# Fitting a nanobody to a bacterial HMA domain

How do you grip a surface that mixes oily side chains with exposed polar groups? This site on a bacterial HMA domain-containing protein has two cysteines, a proline and aromatic rings where a loop runs into a helix, with charged residues nearby. A binder has to cover nonpolar surface without leaving buried polar groups unpaired.

Target: MAAPITYRLHVDGLSCPFCAYGLEKKLGEVDGVQSLETNIKDGTVTVTMKDGAPLSEVSAKQAVKAAGFSLRKLEPVQSAPAGQTK

Starting nanobody: QVQLVESGGGLVQAGGSLRLSCAASESISSFDYMGWFRQAPGPEREFVATIRLSDGRTYYRNSVKGRFTISRDNAKNTVYLQMNNMKPEDTAVYYCAAGRRLDYYSYDYEFYWGQGTQVTVSS

The predicted pose of the binder on its target:
């Protein structure tokens, strides 16, 4: 069984709970999404995909745009998120 | 009971302006956020704008930035949405919303919703 792939989405304007409400609904509609975690403080959404299914940048951009925001960056997360300094 | 009452909706020509009002039944400073959502045919309810009531910081969906402005009047317990340069895609039922943190130890919010006001933009 392949391990789930996790992505971090950096979303412009994601700094309020109302934003998170709509964004999570749109991202949850993307095929293959297993779970979501929004971090309002960082303006990010962590997306876990089913059984190694990839999350395409096209699908992520479309979902984020449908929610009314812009996807600034999509990056895969190699393991559980670490507190790495940038 | 928290009540939010929207007003100011109606029919406007493309390029025109409307101002929506949301009067709260209690002091708006008791909420952490107030804002506006809209629901058009097809898509689900979508975020439009919000204001953080502690400091007045505002947040907008990208498609309305530069055209819509959210503001508040604490004395009137009212939040406003000024909508300029309106487009047919802005046609929707607009809902006022308010958010208050459920307790000190969590970031879960209790959301309160108005009944909605119809905005129609004719081409």

Every structure and binding outcome here is computed, and none is measured. Numbering is sequential along each chain rather than by an antibody scheme. Replacements are always in the nanobody, and each mutant is compared with the template, the best design so far.

## 1. Tyr33→Ser

Tyr33→Ser in CDR1 is predicted to weaken binding. Neither this mutant nor the starting design docks convincingly, so no contacts can explain the difference. The starting design remains the template.

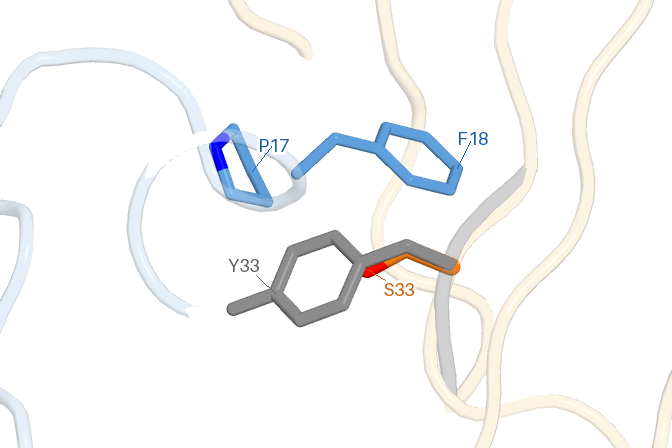
Tyr33→Ser near target Pro17 and Phe18, with the old binder overlaid on the new pose; the old side chain is gray, the new one orange and the target's residues blue. In every panel, a dashed line is a polar contact in that particular model; the discussion ignores those that don't recur across predictions.

## 2. Tyr33→Glu, Arg52→Phe, Gly99→Leu

These replacements, one in each CDR, are together predicted to strengthen binding. A credible pose emerges: Glu33 lies against target Pro17 and Phe18, Phe52 covers Cys16 and Pro17, and Leu99 meets Phe18. The added hydrophobic side chains plausibly suit this nonpolar patch, though this mutant cannot apportion credit. All three enter the template.

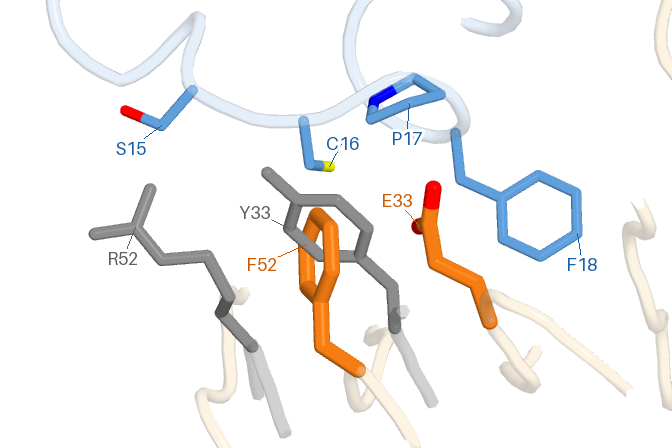
Tyr33→Glu and Arg52→Phe beside target Ser15, Cys16, Pro17 and Phe18.

## 3. Thr50→Ala, Leu99→Val

Shortening these CDR2 and CDR3 side chains is predicted to weaken binding. Both still touch target Phe18, but position 50 loses Cys16. Binder Glu33 picks up that cysteine, and Tyr59 reaches target Cys19. Looser packing around Phe18 is one possible cause, but either replacement could be responsible.

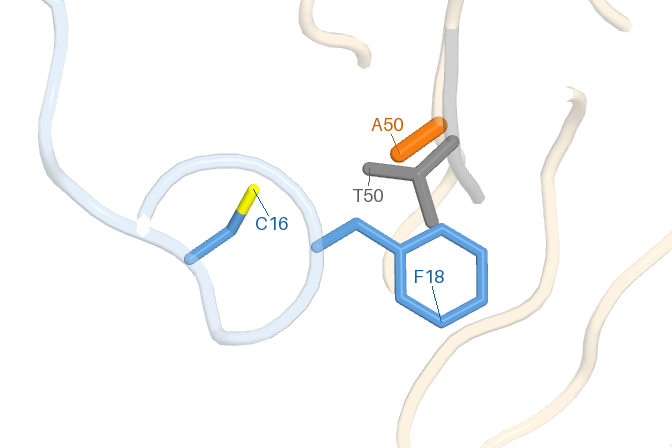
Thr50→Ala beside target Cys16 and Phe18.

## 4. Tyr109→Leu

Predicted binding hardly changes with Tyr109→Leu in CDR3. The tyrosine rests on target Pro17, whereas leucine only grazes it, and binder Phe47 gains contact with target Cys16. The ring appears dispensable, but the template keeps it.

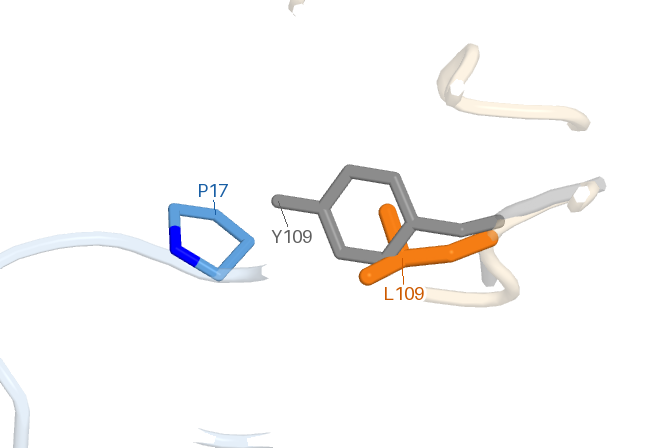
Tyr109→Leu next to target Pro17.

## 5. Glu33→Tyr

Restoring the original tyrosine is predicted to weaken binding greatly. Glutamate sits against target Pro17 and Phe18, while the tyrosine mutant has no reliable pose. This isolates position 33: even with Phe52 and Leu99 present, glutamate is much preferred, perhaps because a bulky ring cannot fit there.

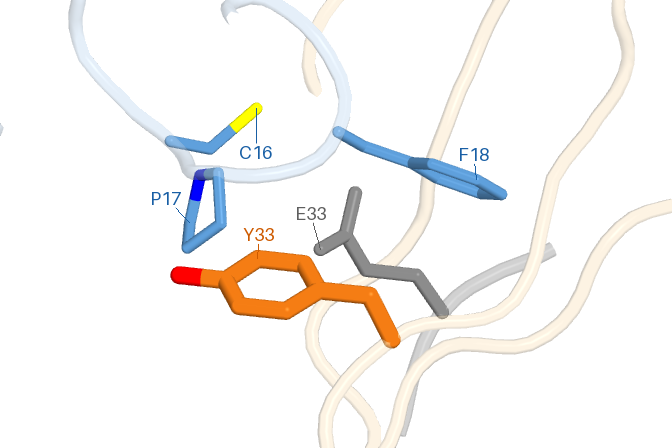
Glu33→Tyr beside target Cys16, Pro17 and Phe18.

## 6. Leu99→Ile, Phe111→Met

The prediction for this CDR3 pair is weaker binding. Ile99 keeps target Phe18 and adds Pro17, while Met111 touches Phe18 and Tyr21 just as phenylalanine does. The contacts don't explain the decline. Earlier branching at 99 or a missing ring at 111 might fit less well.

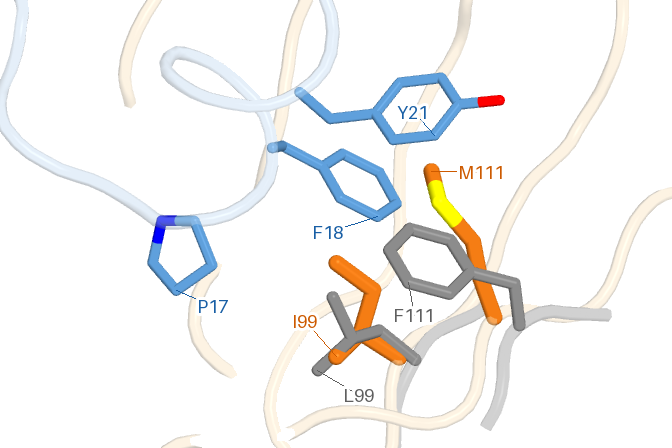
Leu99→Ile and Phe111→Met among target Pro17, Phe18 and Tyr21.

## 7. Tyr59→Phe, Phe111→Tyr

Removing a hydroxyl in CDR2 and adding one in CDR3 is predicted to strengthen binding greatly. The partners stay the same: target Ser15 and Cys16 for position 59, Phe18 and Tyr21 for 111. Each ring may now better match the polarity of its surroundings, but their contributions cannot be separated.

Both replacements join the template. In its model, binder Glu33 also hydrogen-bonds to the backbone of target Phe18.

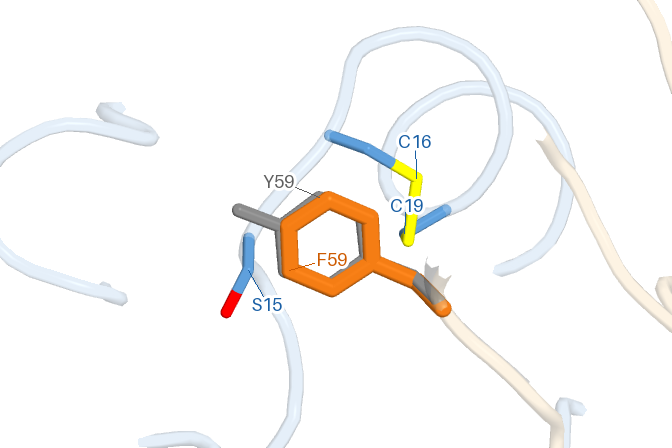
Tyr59→Phe beside target Ser15, Cys16 and Cys19.

## 8. Glu33→Ile, Phe59→Ile, Ala98→Pro

Much weaker binding is predicted for this trio. Ile33 keeps target Phe18 but loses Pro17 and the hydrogen bond. Ile59 adds Cys19 to its partners, and Pro98, like alanine, only brushes Phe18.

Binder Thr50 and Ala97 also lose Phe18, and Phe52 loses Pro17. At the rim, binder Glu44 forms a salt bridge with target Lys25 and binder Asn62 meets Phe69, but these gains apparently cannot offset a loosened core.

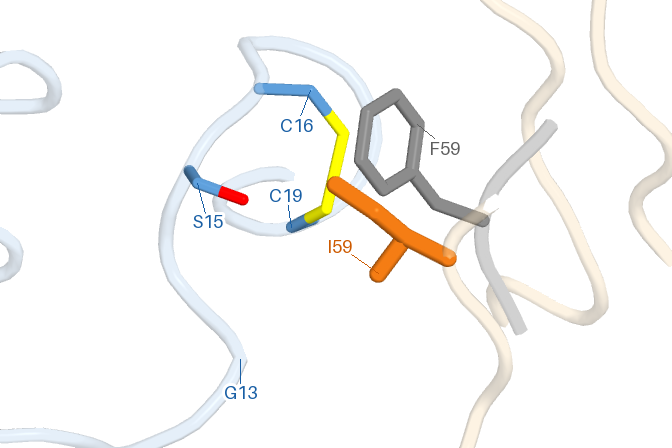
Phe59→Ile near target Gly13, Ser15, Cys16 and Cys19.

## 9. Glu33→Val, Phe59→Met

This pair is predicted to weaken binding sharply. No dependable pose remains to compare with the template's contacts at target Ser15 through Phe18. Valine lacks glutamate's reach and polar tip, making it a reasonable suspect, although Met59 may contribute.

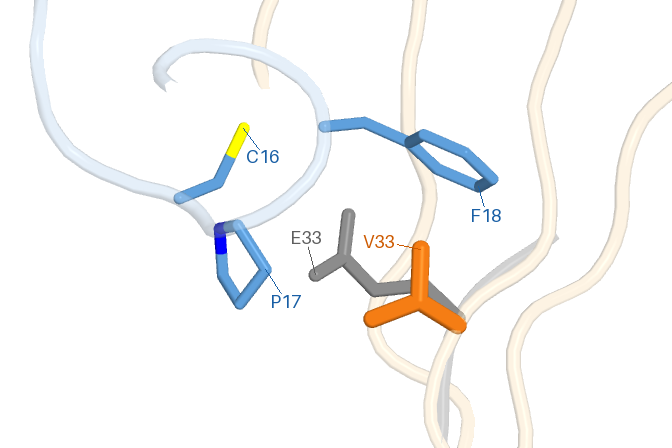
Glu33→Val, overlaid on the template's pose, beside target Cys16, Pro17 and Phe18.

## 10. Tyr107→Phe, Tyr109→Ser, Tyr111→Asn

Replacing these CDR3 tyrosines gives far weaker predicted binding. Ser109 leaves target Pro17, and Asn111 loses Tyr21 while scarcely reaching Phe18. Phe107 skims target Glu24, where tyrosine has no stable partner, and binder Glu44 again pairs with Lys25. Small polar residues probably leave the target's rings uncovered. Since 109 tolerates leucine, suspicion leans toward 111, without proof.

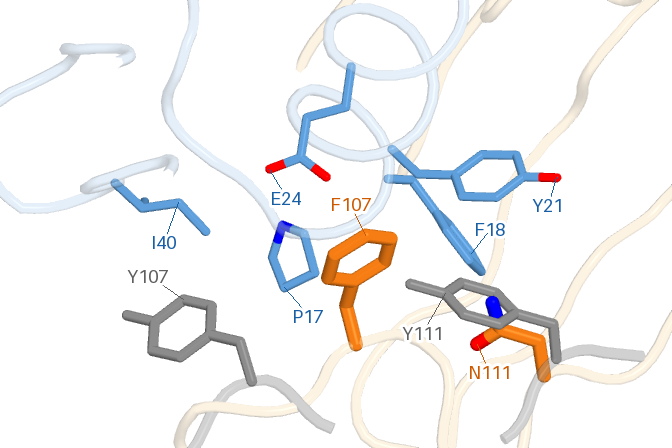
Tyr107→Phe and Tyr111→Asn with target Pro17, Phe18, Tyr21, Glu24 and Ile40.

## 11. Tyr107→Ser

Tyr107→Ser leaves predicted binding essentially unchanged. Neither side chain holds a lasting contact with the target, which likely explains the tolerance. A salt bridge appears between binder Glu44 and target Lys26 without a net benefit, and the template keeps tyrosine.

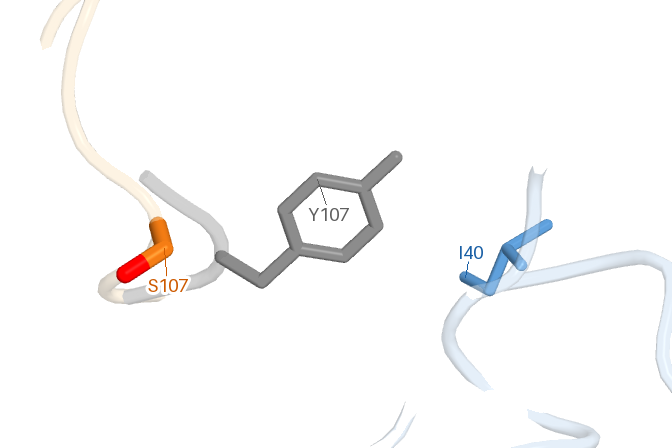
Tyr107→Ser with target Ile40.

## 12. Glu33→Asp, Tyr111→His

Together these replacements are predicted to weaken binding severely, and the pose becomes uncertain. Aspartate keeps the charge but may be too short to reach the backbone of target Phe18. Histidine offers a smaller, more polar ring where tyrosine covers Phe18 and Tyr21. Either could account for the loss.

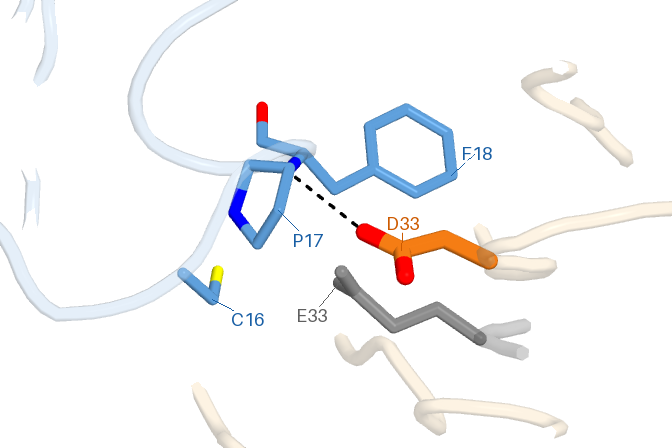
Glu33→Asp beside target Cys16, Pro17 and Phe18.

## 13. Phe52→Tyr, Ala98→Pro, Leu99→Phe

Predicted binding falls steeply with this combination, and no trustworthy pose is found. In the template, Phe52 covers target Cys16 and Pro17, Leu99 meets Pro17 and Phe18, and Ala98 is only just within reach of Phe18. Extra bulk could crowd this patch, or proline could distort the base of CDR3.

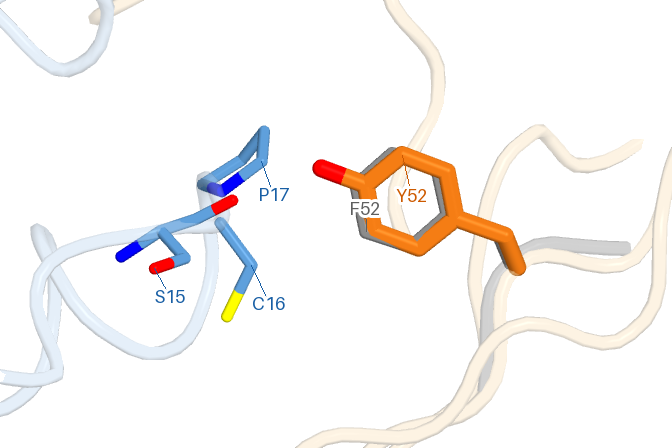
Phe52→Tyr, overlaid on the template's pose, near target Ser15, Cys16 and Pro17.

## 14. Thr50→Tyr

On its own, Thr50→Tyr is predicted to weaken binding drastically. Threonine tucks against target Cys16 and Phe18, whereas the mutant finds no convincing placement. The likely reading is that this space cannot hold an aromatic ring.

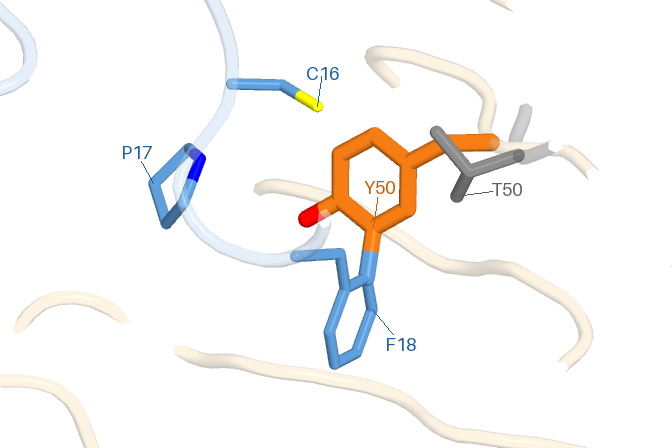
Thr50→Tyr beside target Cys16, Pro17 and Phe18.

## 15. Phe59→Val

With Phe59→Val, predicted binding stays about level. Valine keeps target Cys16 and trades Ser15 for Cys19. Binder Phe47 reaches Cys16 and Arg57 hydrogen-bonds to the Ser15 backbone, while Glu33 loses its hydrogen bond. These shifts may cancel, suggesting that neither the ring at 59 nor that Glu33 bond is indispensable. The template keeps Phe59.

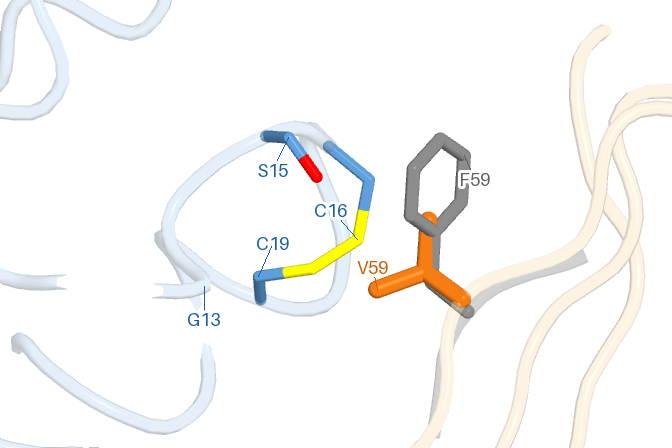
Phe59→Val near target Gly13, Ser15, Cys16 and Cys19.

## 16. Thr50→Ser

Thr50→Ser is predicted to strengthen binding. Serine keeps target Phe18 and gives up Cys16, while binder Phe47 gains Cys16 and Phe59 gains Cys19. Removing a methyl may let those rings settle closer. Alanine also gives up Cys16 in mutant 3, so that decline may instead reflect the missing hydroxyl or the accompanying Val99. Ser50 is kept.

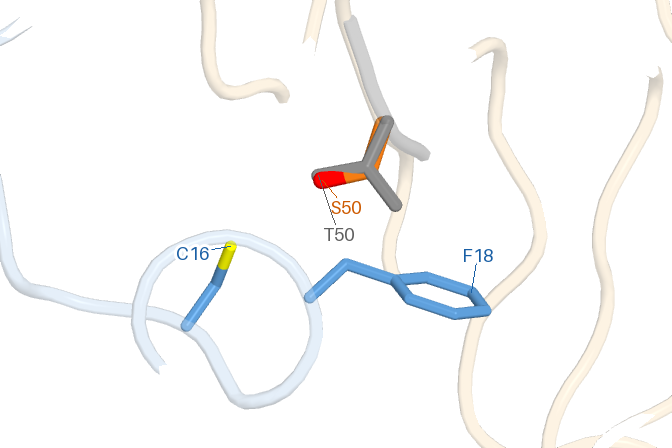
Thr50→Ser beside target Cys16 and Phe18.

## What the predictions favor for this target

Mutant 16 is the best design overall, with a confidently modelled interface and far stronger predicted binding than the start. It carries Tyr33→Glu, Thr50→Ser, Arg52→Phe, Tyr59→Phe, Gly99→Leu and Phe111→Tyr.

Final nanobody: QVQLVESGGGLVQAGGSLRLSCAASESISSFDEMGWFRQAPGPEREFVASIFLSDGRTFYRNSVKGRFTISRDNAKNTVYLQMNNMKPEDTAVYYCAALRRLDYYSYDYEYYWGQGTQVTVSS

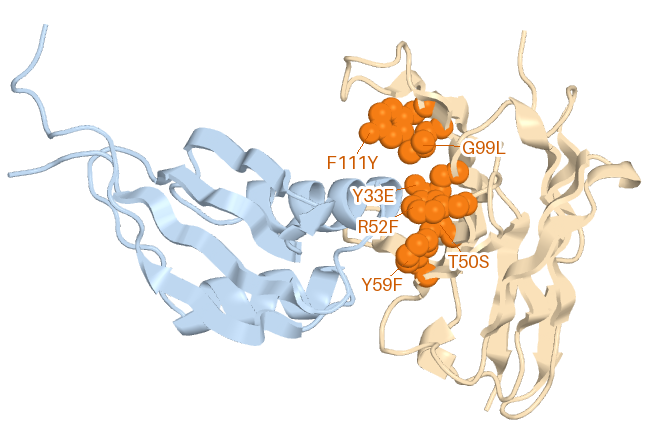
The final complex, with the target pale blue, the binder pale orange and side chains that differ from the start as orange spheres.

The predictions favor enclosing target Phe18, here with binder Glu33, Phe37, Phe47, Ser50, Ala97, Leu99 and Tyr111. Binder Phe47, Phe52 and Phe59 cover the target's cysteines, while Phe37, Tyr111 and Trp113 meet its Tyr21. At the edge, binder Asn62 hydrogen-bonds to target Gly68 and Ser70, and binder Glu44 sits near the like charge of target Glu29. These framework residues are never varied, so their importance is untested.

The clearest preferences are glutamate at 33, able to lie along target Pro17 and reach the Phe18 backbone, and a small side chain at 50, with serine best among those tried. Phe52, Leu99 and Tyr111 are favored too, though only on evidence from combined replacements. There is more freedom at 59, 107 and 109, which tolerate valine, serine and leucine respectively.

The models argue against tyrosine at 33 or 50 and, less directly, against shorter or purely nonpolar residues at 33, proline at 98 and giving up the large ring at 111. Salt bridges at the rim show no sign of making up for poor packing around target Pro17 and Phe18.